Side-chain edits in a nanobody designed against a bacterial response regulatory domain

Target, a bacterial response regulatory domain-containing protein: MNHKAVPLKRIMCVEDDEDIRQILEIALQHIGQFEILLCENGERALQQVNNFQPDLIMLDVMMPVMDGPSTLTALREIPGGKEIPVIFMTAKVQPSEIKHYLSLGALDVIAKPFDPMTLPQQIETIWGKALRQD

Starting binder, a 119-residue nanobody (VHH): EVQLVESGGGVVQPGGSLRLSCAASGFTFTILGMYWYRQAAGIERELIASISILGVIKYVDSVKGRFTISRDNSENTMYLQMNSLRAEDTGLYYCATLSWSPEEYLKVWGQGTLVTVSS

Predicted complex (target, then binder):
């Protein structure tokens, strides 16, 4: 009932680049001590979202076949994925692109390359702001 | 410039042991993790063992209990102790490092060292 104490525990990451998935594992699981699931593409994320039940999805924008925005659209059609907050990850963060991703319903956008040592803090800050506004 | 040099490969009979080494030099940025991959003929490289900057170790199921990864930070050297070797362990073994800077993520590969398990 009380939204003031909603801890962030389970993070699903959708990223096609193996190197970046390895960085996310170190940043979020090893350093940030989150429970994570690394998905190599949007299809895998759609298959796993109901089983994993993430609190947050981090979603790469540029992926082959099914990009981040398309994955978000598909997630919103699944009952288990409809309300899960999303943060996009992208290499280019011009103001118009950020506005576009936020208009799709994302909590925020994180630039790549992100700092793996501080990414957990950055995510917790975004999470905290989202709790206050909702 | 970061360089990785593997050594310790060779020919061994099934059930035998080998110890691989990966010496890393030339670092100008933070190494987040060090990795062992193997590549059998005609197959893409597969990750088999890893150790992160915090010392978190992972193995694929096929090598758990037989292989042990370790790292000597004072010498910037990673090791892979391979026991109870099987024919399916034959392949080219690569070490790799994953690093970060504000400009990019960098994966560096060694040249590989050949392991042959045959009677």
């Amino acid at each position: 009932m009380n939204h003031k104490a909603v801890p962030l525990k389970r993070i699903m990451c959708v990223e096609d680049d193996e190197d970046i998935r390895q960085i996310l594992e170190i940043a979020l699981q090893h350093i940030g001590q989150f429970e994570i699931l690394l998905c190599e593409n949007g299809e895998r994320a759609l298959q796993q979202v109901n089983n994993f039940q993430p609190d947050l999805i981090m979603l790469d924008v540029m992926m082959p076949v099914m990009d981040g925005p398309s994955t978000l659209t598909a997630l919103r059609e699944i009952p288990g994925g409809k309300e899960i907050p999303v943060i996009f990850m992208t290499a280019k963060v011009q103001p118009s692109e950020i506005k576009h991703y936020l208009s799709l319903g994302a909590l925020d956008v994180i630039a790549k390359p992100f700092d793996p040592m501080t990414l957990p803090q950055q995510i917790e800050t975004i999470w905290g702001k989202a709790l206050r506004q909702d | 410039e970061v360089q990785l040099v593997e050594s310790g490969g060779g020919v061994v009979q099934p059930g035998g042991s080998l110890r691989l080494s990966c010496a890393a030099s030339g670092f100008t940025f933070t190494i987040l993790g060090m990795y062992w991959y193997r590549q059998a003929a005609g197959i893409e490289r597969e990750l088999i063992a890893s150790i992160s900057i915090l010392g978190v170790i992972k193995y694929v199921d096929s090598v758990k209990g037989r292989f042990t990864i370790s790292r000597d930070n004072s010498e910037n050297t990673m090791y892979l102790q391979m026991n109870s070797l099987r024919a399916e362990d034959t392949g080219l073994y690569y070490c790799a490092t994953l690093s970060w800077s504000p400009e990019e993520y960098l994966k560096v590969w060694g040249q590989g060292t050949l392991v042959t398990v045959s009677s």

The site on the target comprises a helical surface, running from Asp19 to Ile31, and a loop from Pro113 to Met117. In the starting design, the binder's CDR2 lies near target Glu25, Ile26, His30 and Ile31, while CDR1 and CDR3 reach both the helical surface and the loop. Numbering is sequential along each chain and follows no antibody scheme. All structures and binding outcomes described here come from computation, not from experiment.

Trial 1 tests Y105S in CDR3, and following this edit the complex shows impaired predicted binding. Binder Tyr105 rests against target Ile20, Ile23, Pro113 and Phe114 and hydrogen-bonds to the Phe114 backbone. Serine only grazes Ile23, and binder Ser52 also loses its packing against target His30. The small side chain probably cannot span helix and loop as the aromatic ring does. The starting design remains the running best.

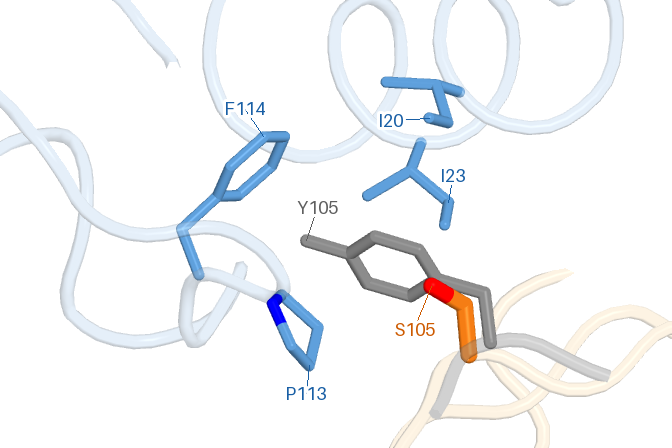
Y105S beside target Ile20, Ile23, Pro113 and Phe114, with the old side chain in gray, the new one in orange and target residues in blue. These views use one predicted model apiece and draw its polar contacts as dashes; only those that persist from model to model count as bonds in the text.

Once S52D/L54V is introduced into CDR2 in trial 2, the modelled interaction strengthens. Like the serine before it, binder Asp52 touches target Ile26 and hydrogen-bonds to His30, though it no longer packs against that histidine. Binder Val54 retains leucine's contacts with target His30 and Ile31, while binder Tyr37, in the framework, loses its hydrogen bond to target Gln22. A carboxylate may be a better partner for histidine than a hydroxyl is, but neither edit is tested alone, so neither can be credited. Both are carried forward.

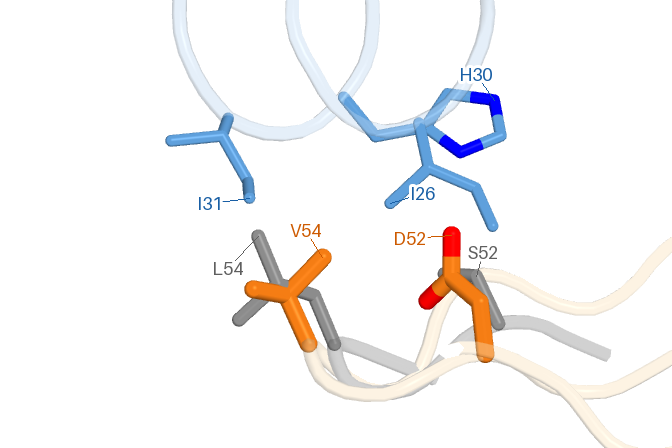
S52D/L54V with target Ile26, His30 and Ile31.

In trial 3, the CDR3 edit K107Y is predicted to reduce affinity. Binder Lys107 lies against target Asp19, forms a salt bridge with it and hydrogen-bonds to Gln22, whereas tyrosine finds no lasting contact. Packing also lapses between binder Leu98 and target Asp19, and between binder Tyr105 and target Phe114. A neutral ring appears to be a poor substitute for a positive charge beside this acidic residue, and the lysine stays.

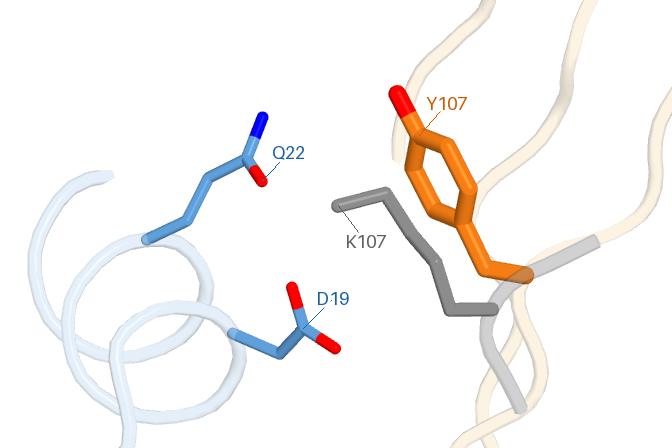
K107Y with target Asp19 and Gln22.

Following I53W in trial 4, the complex shows weaker computed binding. In the running best, Ile53 of the binder's CDR2 sits against target Met117, and tryptophan does the same. The larger ring gains no new partner, but the contacts do not explain why it fares worse. The edit is dropped.

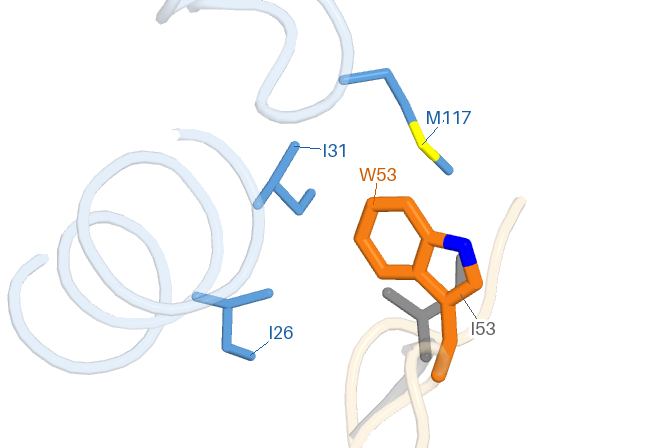
I53W with target Ile26, Ile31 and Met117.

When trial 5 introduces Y105R, the predicted interaction weakens. The arginine forms a salt bridge with target Asp17 and lies along Asp19, Ile20 and Ile23, but it gives up tyrosine's contacts with Pro113 and Phe114, including the backbone hydrogen bond. Elsewhere, binder Tyr37 regains its hydrogen bond to target Gln22, and binder Leu98 loses touch with target Asp19. Taken with the serine variant, this suggests that reaching the target loop matters at position 105, and that a new charge pair does not make up for its loss. Tyrosine is retained.

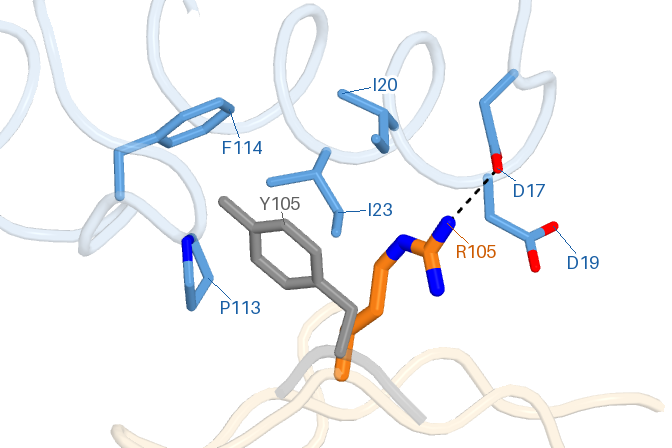
Y105R with target Asp17, Asp19, Ile20, Ile23, Pro113 and Phe114.

The CDR1 edit L32Q, in trial 6, is roughly neutral for predicted affinity. Glutamine meets target Ile23 and Pro116 just as binder Leu32 does, plausibly because its methylene groups cover a similar surface. Hydrogen bonds appear from binder Tyr37 to target Gln22 and from binder Trp100 to the backbone of target Pro113, and binder Asp52 settles against target His30. These additions bring no clear advantage, so the running best keeps leucine.

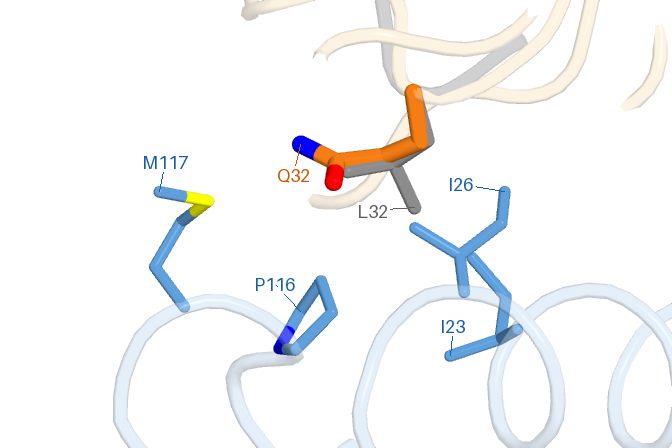
L32Q with target Ile23, Ile26, Pro116 and Met117.

Trial 7 makes the CDR1 edit G33I, after which the complex shows improved predicted binding. Binder Gly33, having no side chain, only brushes target Ile26, while isoleucine fits against both Gln22 and Ile26. The branched hydrocarbon probably fills an empty space over the helix. The gain comes even though binder Tyr105 stops packing against target Phe114 and binder Lys107 keeps only its salt bridge, losing its packing with target Asp19 and its hydrogen bond to Gln22. G33I joins the running best.

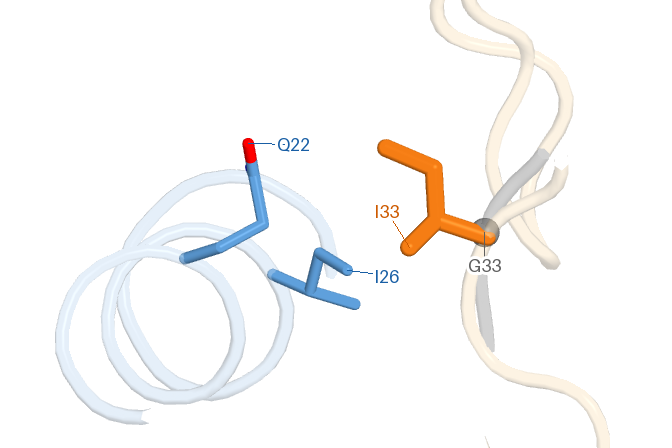
G33I with target Gln22 and Ile26.

With L32Y introduced in trial 8, the modelled interaction weakens. Binder Leu32 bridges target Ile23 and Pro116. Tyrosine keeps Pro116, adds Met117 and hydrogen-bonds to Asp115, but it leaves Ile23. Binder Ile53, Val54 and Leu98 also lose contact with target Met117, His30 and Gln22, respectively. Since glutamine is tolerated here, the likely difficulty is bulk more than polarity, with the ring disturbing the fit of other side chains. The edit is not kept.

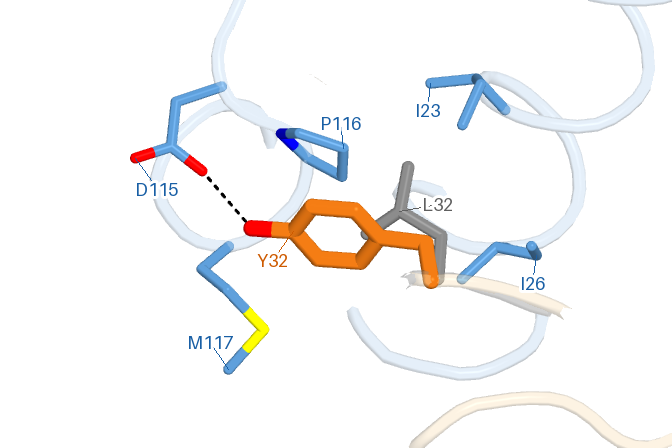
L32Y with target Ile23, Ile26, Asp115, Pro116 and Met117.

In trial 9, F29H is computed to be an affinity-enhancing change. Neither phenylalanine nor histidine at this CDR1 position makes a persistent contact with the target, so the contacts offer no explanation. An indirect effect on the shape of the binder loop is possible but unproven. The edit is carried forward.

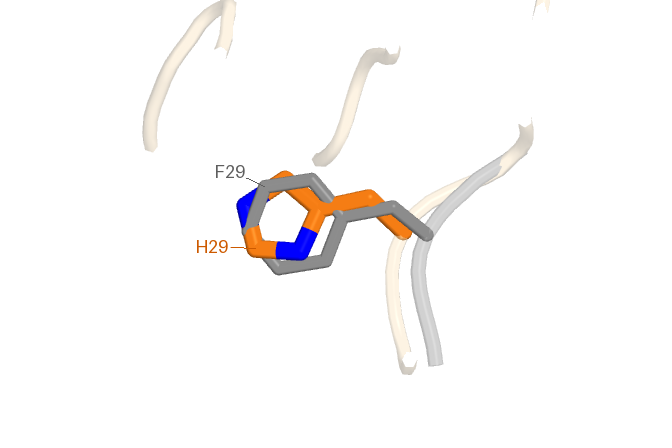
F29H, with no target residue near enough to be drawn.

Following S101M in trial 10, predicted binding is impaired. Ser101 in the binder's CDR3 makes only glancing contact with target Pro113, and the longer, more hydrophobic methionine does no more. The cause of the decline is not evident from the contacts, and serine stays.

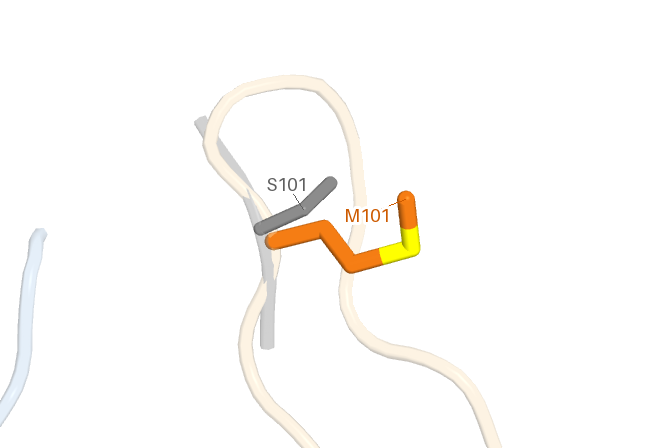
S101M, with no target residue within drawing range.

Once L98N is introduced into CDR3 in trial 11, the interaction is expected to weaken. Binder Leu98 lies across target Asp19, Gln22 and Ile23. Asparagine touches only Asp19, to which it also hydrogen-bonds, while binder Tyr105 recovers its packing against target Phe114. The polar bond seems not to repay the lost nonpolar coverage of the helix. The running best keeps leucine.

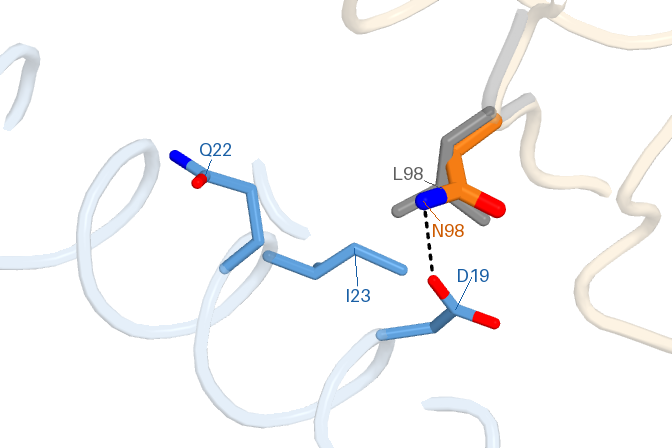
L98N with target Asp19, Gln22 and Ile23.

The V56F variant of trial 12 is approximately affinity-neutral in the model. Valine and phenylalanine at this CDR2 position both lean on target His30. There appears to be room for a ring, but it reaches nothing new, and the edit is not adopted.

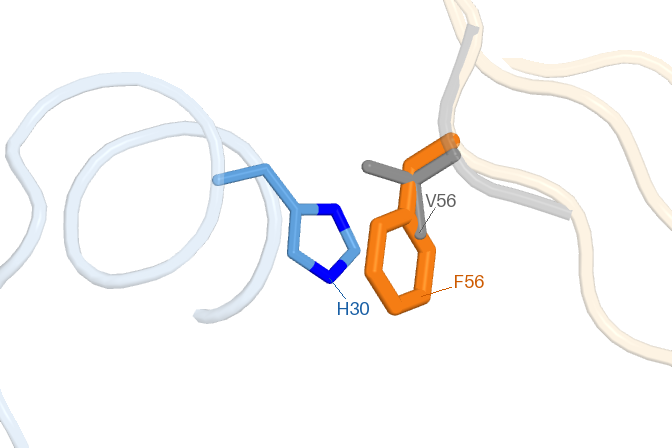
V56F with target His30.

After E103V in trial 13, the complex shows essentially unchanged predicted binding. Glu103 in the binder's CDR3 only skims target Pro113, as does valine. Exchanging a charged side chain for a nonpolar one probably matters little because the position is at the edge of the interface. Glutamate remains.

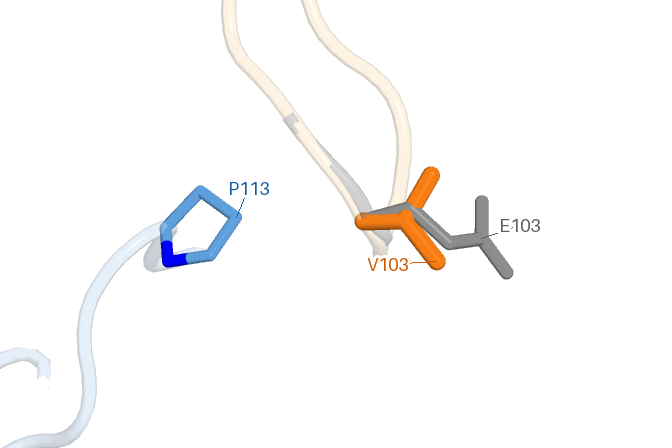
E103V with target Pro113.

When I53L/V56L is introduced in trial 14, the computed interaction weakens. The leucines keep the partners of the residues they replace, target Met117 for position 53 and His30 for position 56, so the contacts leave the result unexplained. The earlier decline with I53W and the tolerance of V56F hint that position 53 is the more sensitive to shape, although this trial cannot separate the edits. Neither is kept.

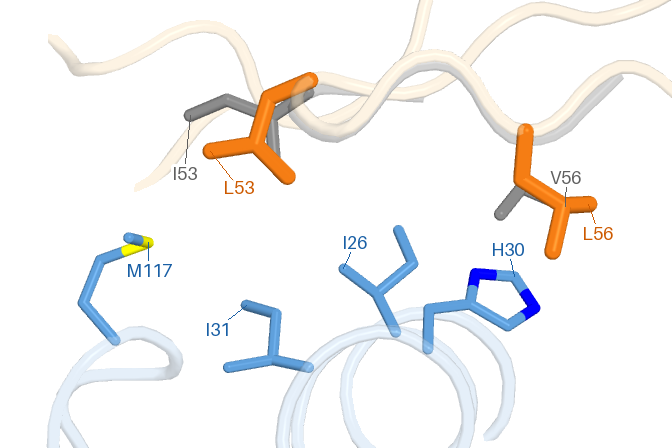
I53L/V56L with target Ile26, His30, Ile31 and Met117.

In trial 15, the CDR1 edit T30R leaves predicted affinity about the same. Binder Thr30 has no stable contact with the target, whereas arginine forms a salt bridge with target Asp115 and touches Met117. The cost of desolvating the charges and ordering a long side chain may cancel that gain. The running best is unchanged.

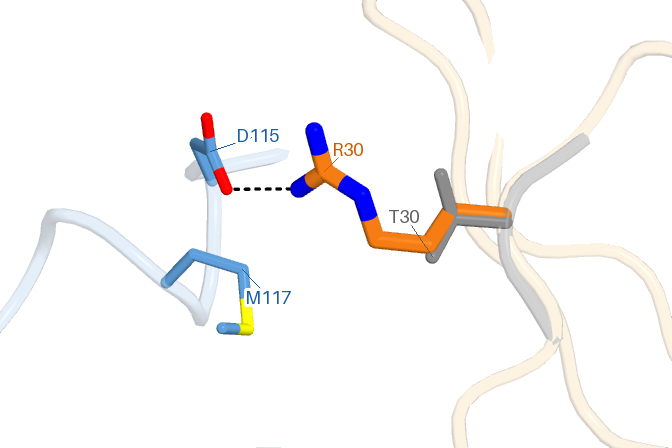
T30R with target Asp115 and Met117.

The best design overall is the one reached in trial 9. It carries F29H/G33I/S52D/L54V, ranks far above the starting design in predicted binding, and has an interface that is modelled with confidence.

Final binder: EVQLVESGGGVVQPGGSLRLSCAASGFTHTILIMYWYRQAAGIERELIASIDIVGVIKYVDSVKGRFTISRDNSENTMYLQMNSLRAEDTGLYYCATLSWSPEEYLKVWGQGTLVTVSS

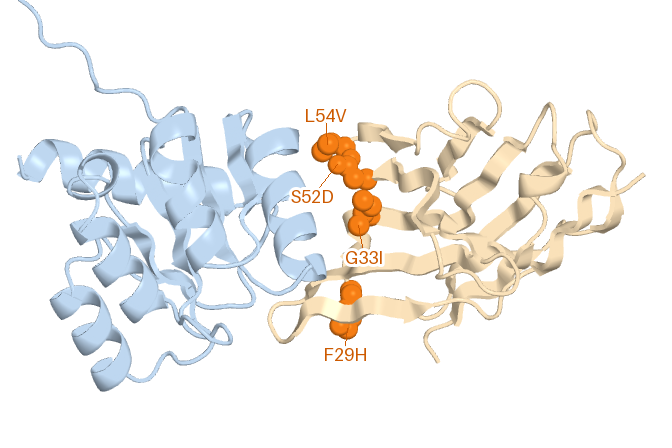
The whole final complex, with the target in pale blue, the binder in pale orange and the side chains that differ from the start as orange spheres.

Against this target, the predictions favor a binder that covers the helical surface with medium-sized nonpolar side chains and holds the loop with aromatic ones. Binder Ile33 and Leu98 together cover target Gln22, Ile23 and Ile26, and binder Leu32, for which glutamine can stand in, links target Ile23 to Pro116. Binder Trp100 and Tyr105 each combine ring packing with a hydrogen bond to the backbone of target Phe114, although Trp100 is never varied. Among the charged contacts, binder Lys107 is favored opposite target Asp19, and the untested binder Lys58 pairs with target Glu25. In CDR2, the favored arrangement places Ile53 against target Met117 and the combination of Asp52 and Val54 around target His30, with valine or phenylalanine at position 56. Histidine is preferred to phenylalanine at binder position 29, for no visible reason at the interface.

The predictions disfavor a small or basic residue in place of binder Tyr105, a neutral ring in place of Lys107, a short polar side chain at position 98, bulky aromatics at positions 32 and 53, methionine at 101, and paired leucines at 53 and 56. Added salt bridges and hydrogen bonds bring no clear predicted benefit at positions 30, 32, 98 and 105, and those variants fare worse wherever the new bond comes at the cost of existing nonpolar contact.